# A minibinder on the surface of an SGNH hydrolase-type esterase

The binder covered a surface of loops and helices on an SGNH hydrolase-type esterase domain-containing protein from unclassified Candidatus Peregrinibacteria. Aromatic and aliphatic side chains lay exposed there, bordered by charged ones. All structures were predicted, and every statement about binding came from computed assessments of their interfaces, not from measurement.

Target sequence, possibly one domain of the protein: MEPITYMPIGDSYTIGTGVTPEESWPVLLTEDLRKQGIPIALGYNPAVNGWTVGAAIEGELPYMELEHPTFSTLLIGANDVYRGIGTSLFRNRLRRLMDDMLKVLQNKNRLLVITIPNFAVAPSIANPDFIPKIEEYNGIIRDEAIKRGLTVLDLFGPTTAFAPEDYAEDGLHFSPIGHRKLETIIGPVAKELVAK

Starting binder, 91 residues: DDDDDDEPFTEEQIQEIIREKAPKLQRYLRRMGSTADAEEVIREVLETGKGVVLPSKDPKRPFVIFYRRDDKALKAKLRGADGYSNTVEEL

Structure prediction before any mutation:
């Protein structure tokens, strides 16, 4: 298996707001895949707290174009929902982001798309009005990923069942335990994907 | 500011932003040891909608990205050497 350089694209969930870098799920994923003999290294993590799809195009995608990673995860959109970015603009930006990421990766089996976690049930949010909004935006994410033949991993379902210990002190972002749970879900899918 | 911030900038808008921002950006680039042209950086950010990444001479922050956010301010993000820490400055 040729070496894999991993660059995740995302927001607070990906940079690990509320935890140390070593506790974040992209670092945990890289460590676990390496322990399983996959020649993967995590490059720069360009994800930024609070970023939307538009912000990722402007401030994360250039790092992909500079460093040419061979594997990426895409976990973005929670901030688009929270800030009320319209679905047409969200879809158009998501198309551009996915297409430009694929131009760098040049392999559909090197981009893992991850749905928006259910932040509606997070203790500091606790607002069920967000549920149909998150589901609508996750529908758009799935649609655009499917059109491109991309693998989609759902985090909405699993994070609906997260317990209080899975949240950091801010009651929104995930604790070290929560990040490990995310990685336990992501790891098997990422492993299978990069083997293709 | 409007809901469709994906509309391209006109040449007049680009020139106005260059007049406003290029002097401070050029001084910034000079301090970080870059030979990049501030007007070209600004134009590229505005025309492509993508940030411009340049190396920094600060070993603790090896890269700086110049980008425009939704609020249309030009910003620099300095990437920490650990790959996680960063500082954002408005230009």
């Amino acid at each position: 298996m040729e070496p894999i350089t991993y660059m995740p694209i995302g927001d607070s969930y990906t940079i690990g707001t509320g935890v140390t870098p070593e506790e974040s799920w992209p670092v945990l994923l890289t460590e676990d895949l390496r322990k399983q003999g996959i020649p993967i290294a995590l490059g720069y993590n360009p994800a930024v707290n609070g970023w939307t799809v538009g912000a990722a195009i402007e401030g994360e995608l250039p790092y992909m174009e500079l460093e040419h990673p061979t594997f990426s995860t895409l976990l973005i959109g929670a901030n688009d929902v929270y800030r009320g970015i319209g679905t047409s603009l969200f879809r158009n930006r998501l198309r551009r982001l996915m297409d430009d990421m694929l131009k760098v990766l040049q392999n559909k089996n090197r981009l893992l798309v991850i749905t928006i976690p259910n932040f509606a049930v997070a203790p500091s949010i606790a607002n069920p009005d967000f549920i149909p909004k998150i589901e609508e935006y996750n529908g758009i994410i799935r649609d655009e990923a499917i059109k491109r033949g991309l693998t989609v991993l759902d985090l909405f379902g699993p994070t609906t069942a997260f317990a209080p210990e899975d949240y950091a002190e801010d009651g929104l972002h995930f604790s070290p335990i929560g990040h490990r749970k995310l990685e336990t879900i992501i790891g098997p899918v990422a492993k299978e994907l990069v083997a293709k | 500011d409007d809901d469709d911030d994906d509309e391209p900038f006109t040449e007049e808008q680009i020139q106005e932003i260059i007049r406003e921002k290029a002097p401070k950006l050029q001084r910034y680039l000079r301090r970080m040891g870059s030979t990049a042209d501030a007007e070209e950086v600004i134009r590229e950010v505005l025309e492509t909608g993508k940030g411009v990444v340049l190396p920094s001479k600060d070993p603790k922050r090896p890269f700086v990205i110049f980008y425009r956010r939704d609020d249309k301010a030009l910003k620099a993000k300095l990437r920490g050497a650990d790959g996680y820490s960063n500082t954002v400055e408005e230009l």

In the starting model, the binder's strands lay across target Tyr44, Val48, Trp51, Pro62, Tyr63 and Leu66. Its loops formed salt bridges with target Glu65, Arg83, Arg93 and Asp100. Each mutant was made from the best design so far and compared with it.

## The first strand and the loop before it

With G51R, predicted affinity rose. Binder Gly51, in a loop, had formed a backbone-to-backbone hydrogen bond with target Glu58, whereas the arginine found no consistent partner. The binder shifted, bringing its Pro62 against target Leu66 and its Val64 against target Pro62 and Tyr63, while giving up contacts with target Leu61, Arg93 and Arg96. The gain probably came from this repositioning. G51R was carried forward.

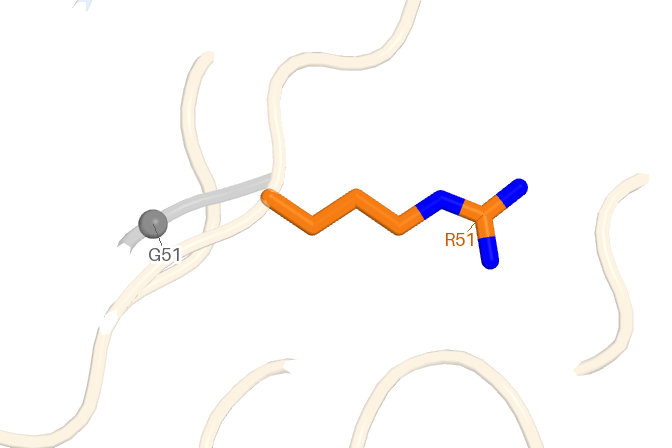
G51R, with the old side chain in gray and the new in orange; target residues, blue in these close-ups, are too distant to appear here. In every panel, a dashed line is a polar contact in that particular model; the description keeps to bonds found in a majority of the models.

V53P sent predicted affinity down sharply. Binder Val53, in the first strand, had no persistent target contact in the shifted pose, yet the mutant could not be placed reliably. Proline lacks a backbone amide hydrogen and may have disrupted the strand.

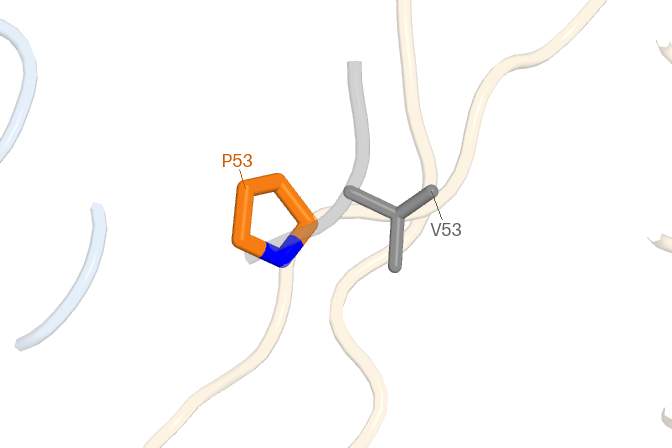
V53P, with no target residue near enough to draw.

## Around target Tyr44

Predicted affinity fell steeply with Y84I. Binder Tyr84 had reached from a loop to target Pro21, Val27 and Leu42, and with isoleucine the binding mode became uncertain. Hydrophobicity alone was apparently insufficient; this patch may need the ring's reach and flat face.

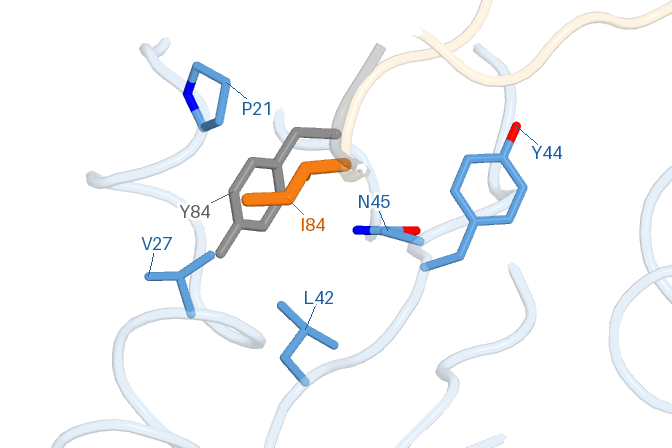
Y84I beside target Pro21, Val27, Leu42, Tyr44 and Asn45.

N86D brought a large fall in predicted affinity. From the fourth strand, binder Asn86 had hydrogen-bonded to target Tyr44 and the backbone of Asn45 and Ala47, while resting against Tyr44, Pro46 and Val48. The mutant had no dependable pose. Aspartate is similar in shape but cannot donate side-chain hydrogen bonds, and its charge was probably costly in so snug a site.

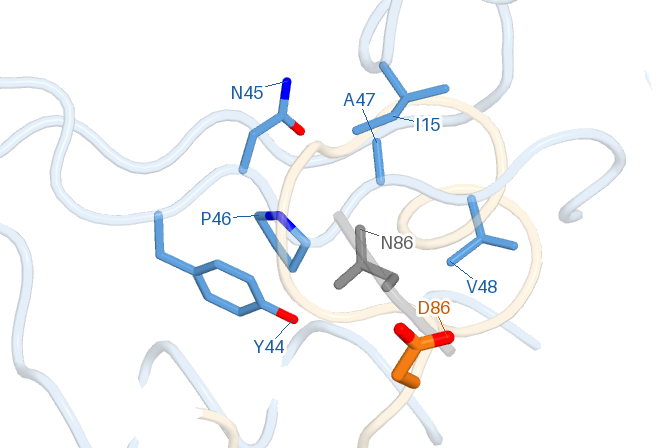
N86D with target Ile15 and the stretch from Tyr44 to Val48.

For G83V, predicted affinity dropped a long way. Binder Gly83, in a loop, had hydrogen-bonded through its backbone to that of target Asn45. No convincing complex emerged with valine, whose branched side chain may have blocked that close approach or strained the loop.

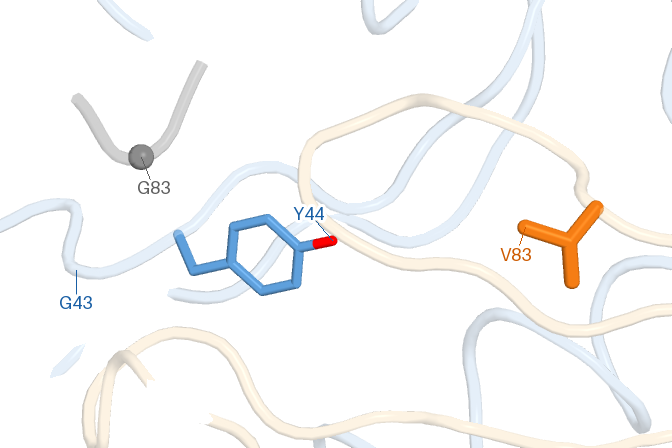
G83V near target Gly43 and Tyr44.

## The acidic tail and the central sheet

D4E and R68T, made together, raised predicted affinity. Binder Asp4, in the N-terminal tail, had only grazed target Leu89. Binder Arg68, in the second strand, had hydrogen-bonded to target Thr52, touched Ala55 and formed a salt bridge with Glu58, but it also sat near the like charge of target Arg93.

Neither new residue held a lasting contact, while binder Asp70 gained hydrogen bonds to target Thr52 and Arg83. Relief of repulsion was a plausible explanation, though neither substitution was tested alone. The double mutant became the best design so far.

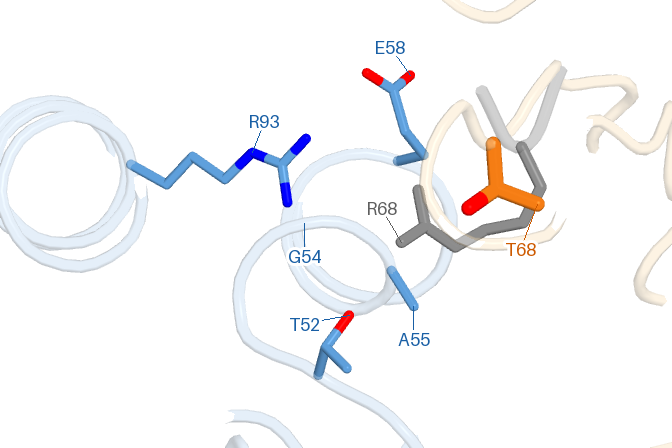
R68T with target Thr52, Gly54, Ala55, Glu58 and Arg93.

F66V lowered predicted affinity greatly. The ring of binder Phe66, in the second strand, had lain against target Trp51 and Glu58. Valine suits a strand but was probably too short to fill that space, and the mutant's position on the target was unresolved.

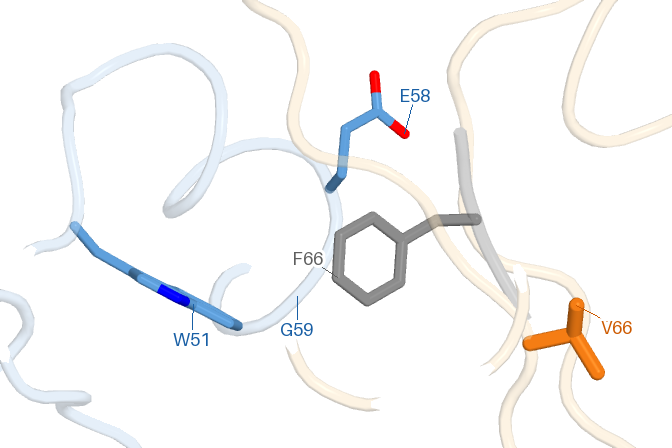
F66V facing target Trp51, Glu58 and Gly59.

Combining R79P with N86D produced a steep fall in predicted affinity and no trustworthy pose. Binder Arg79, in the third strand, had contacted target Tyr44 and Tyr63 and formed a salt bridge with Glu67. Binder Asn86 had still supplied its three-way hydrogen bonding. Since N86D had been so damaging alone, this result said little about the proline.

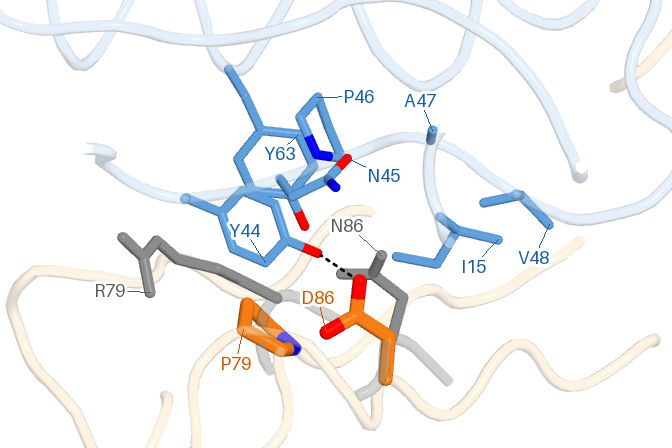
R79P and N86D with target Ile15, Tyr44 through Val48, and Tyr63.

Predicted affinity held about level with D2N. Binder Asp2 had brushed target Leu89 and Asn92, and asparagine made no regular contact, suggesting that this charge on the tail mattered little. The substitution was not kept.

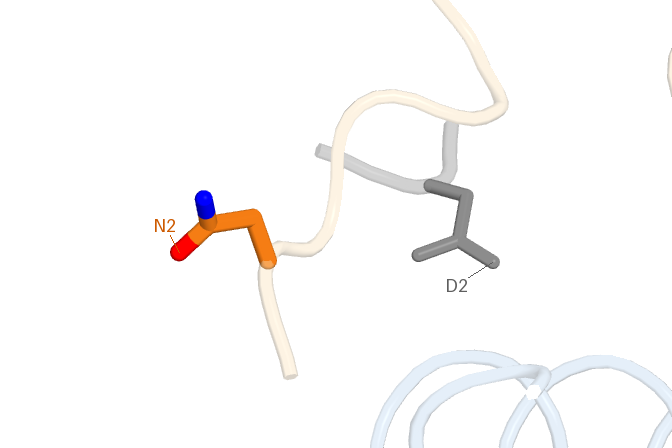
D2N, with no target residue within drawing range.

After F63S, predicted affinity was far lower. Binder Phe63, in the second strand, had made only glancing contact with target Tyr63, so its contacts did not explain why the mutant lacked a credible pose. The ring may have supported the binder's own fold.

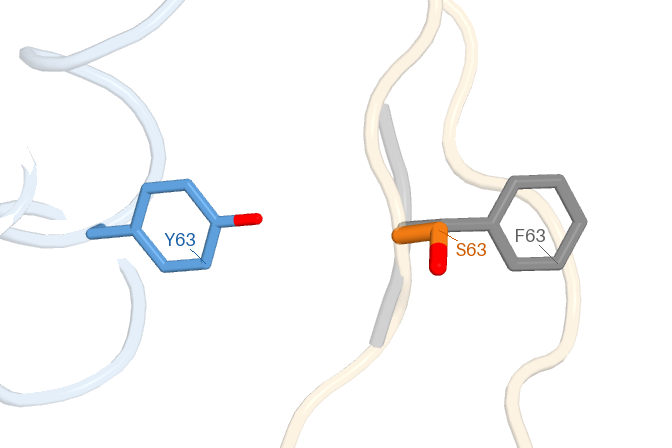
F63S next to target Tyr63.

The pair V64I and Y84Q also cut predicted affinity heavily, leaving the complex ill-defined. Binder Val64, in the second strand, had nestled against target Pro62 and Tyr63, and binder Tyr84 against Pro21, Val27, Leu42 and Asn45. The earlier Y84I result made loss of the ring a suspect, but crowding by isoleucine at position 64 could not be excluded.

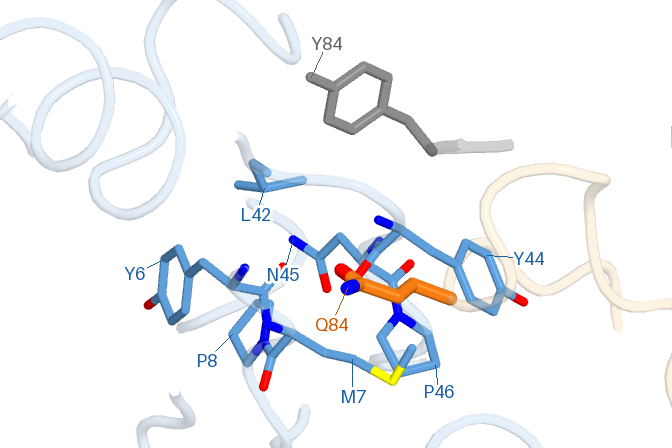
Y84Q among target Tyr6, Met7, Pro8, Leu42, Tyr44, Asn45 and Pro46.

## Along the helix bearing target Glu58

R51G, a reversal of the first substitution, made predicted affinity rise. By then binder Arg51 had been touching target Pro62 and forming a salt bridge with Glu65. Glycine restored the backbone hydrogen bond to target Glu58. Binder Lys50 took over the Glu65 bridge, Val53 met target Pro62, and Arg69 gained a backbone hydrogen bond to Glu58, although some contacts with target Trp51 and Tyr63 disappeared.

The preference at position 51 thus seemed to depend on the rest of the binder, which now carried D4E and R68T. This mutant became the best design so far.

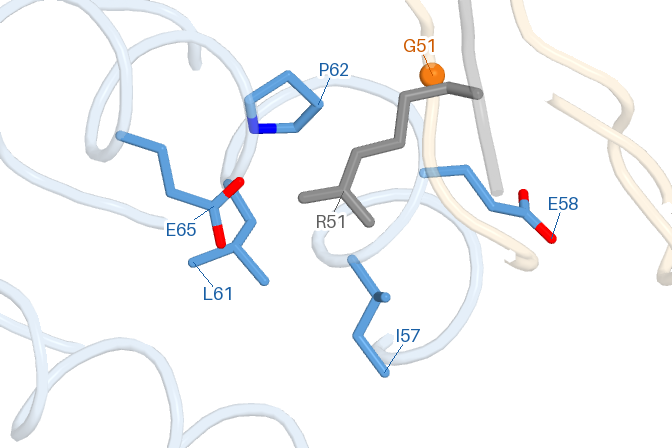
R51G beside target Ile57, Glu58, Leu61, Pro62 and Glu65.

## The third strand and the loops flanking the first

R79P on its own left predicted affinity essentially unchanged. Binder Arg79 had contacted target Tyr44 and paired with Glu67; proline lost that salt bridge but lay against both Tyr44 and Tyr63. A few contacts elsewhere also lapsed. The bridge appeared dispensable, which pointed to N86D as the main problem in the earlier pair. Arg79 was retained.

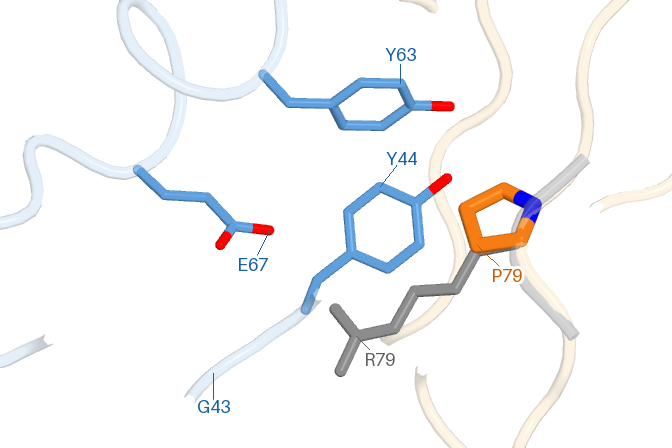
R79P with target Gly43, Tyr44, Tyr63 and Glu67.

With K77L, predicted affinity plunged. Binder Lys77, in the third strand, had packed against target Val48 and Trp51 while hydrogen-bonding to Tyr44 and the backbone of Pro46 and Gly59. Leucine offers hydrocarbon but no amino group for those bonds, a likely reason the mutant found no settled pose.

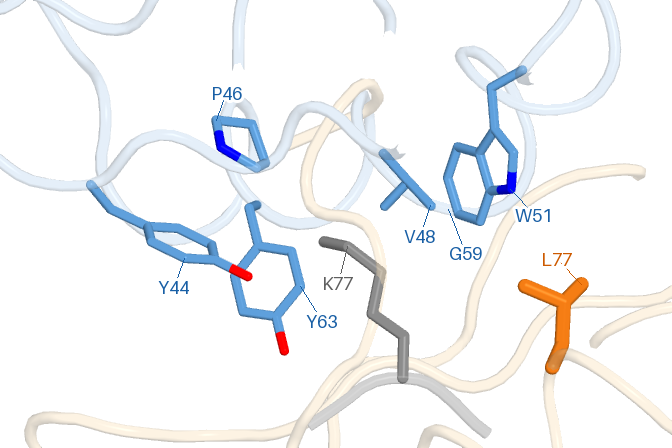
K77L among target Tyr44, Pro46, Val48, Trp51, Gly59 and Tyr63.

S56T caused a large drop in predicted affinity. Neither serine nor threonine at this binder loop position touched the target consistently. However, binder Phe66 lost its contact with target Gly59, and binder Arg69 and Lys77 lost hydrogen bonds to target Glu58 and Tyr44, respectively. The extra methyl group may have acted indirectly, through the loop's shape.

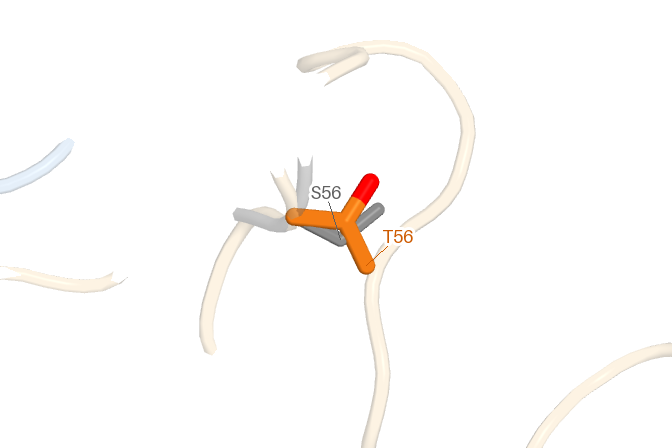
S56T, with no target residue close enough to show.

Predicted affinity fell far with G51N. In place of glycine's backbone bond, binder Asn51 hydrogen-bonded to the backbone of target Glu58 and touched Pro62. The three contacts that R51G had brought to binder Lys50, Val53 and Arg69 vanished, and new ones with target Trp51 and Tyr63 evidently did not compensate. In this background, a side chain here seemed to disturb the surrounding fit.

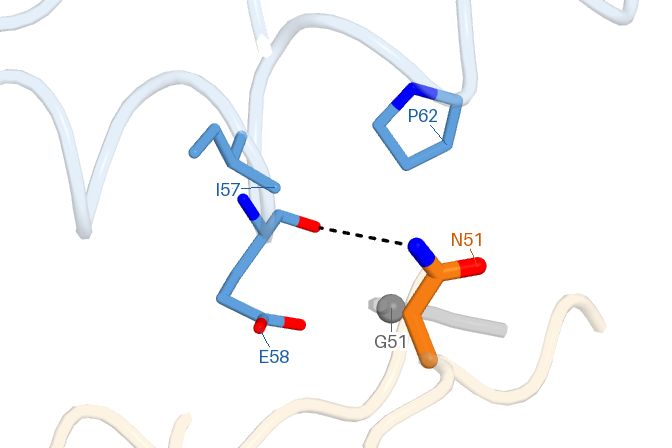
G51N near target Ile57, Glu58 and Pro62.

## The whole interface

The best design overall was the one obtained with R51G, which differed from the start only by D4E and R68T. Its interface was modelled with confidence, and its predicted affinity was far above that of the starting binder.

Final sequence: DDDEDDEPFTEEQIQEIIREKAPKLQRYLRRMGSTADAEEVIREVLETGKGVVLPSKDPKRPFVIFYTRDDKALKAKLRGADGYSNTVEEL

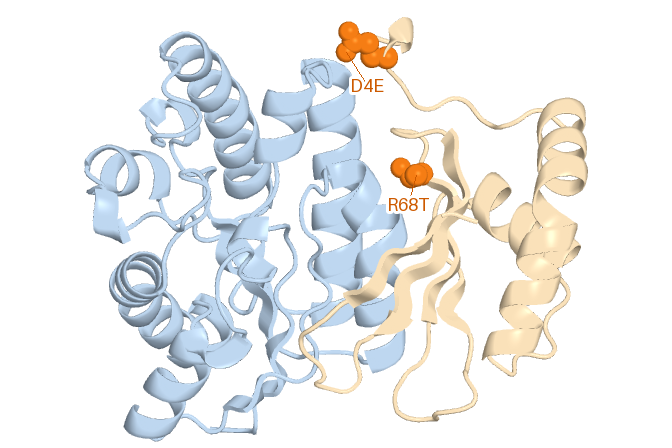
The final complex, with the target in pale blue, the binder in pale orange and side chains differing from the start as orange spheres.

The predictions favored hydrogen-bond donors facing the target loop around Tyr44: lysine at binder position 77 and asparagine at 86, with glycine at 83. They favored aromatic rings at binder position 66, against target Trp51, and at 84, against target Pro21 and Leu42. Binder Val53 and Val64 covered target Pro62. Once D4E and R68T were present, glycine was the best residue tried at 51, its backbone bonded to target Glu58.

Charge appeared more negotiable, since binder positions 2 and 79 tolerated neutral residues, although a positive side chain near target Arg93 may be best avoided. The models disfavored a carboxylate at 86, a purely hydrophobic residue at 77 and loss of the interface rings. They also argued against treating binder Val53, Ser56 or Phe63 as free to change merely because their target contacts were sparse.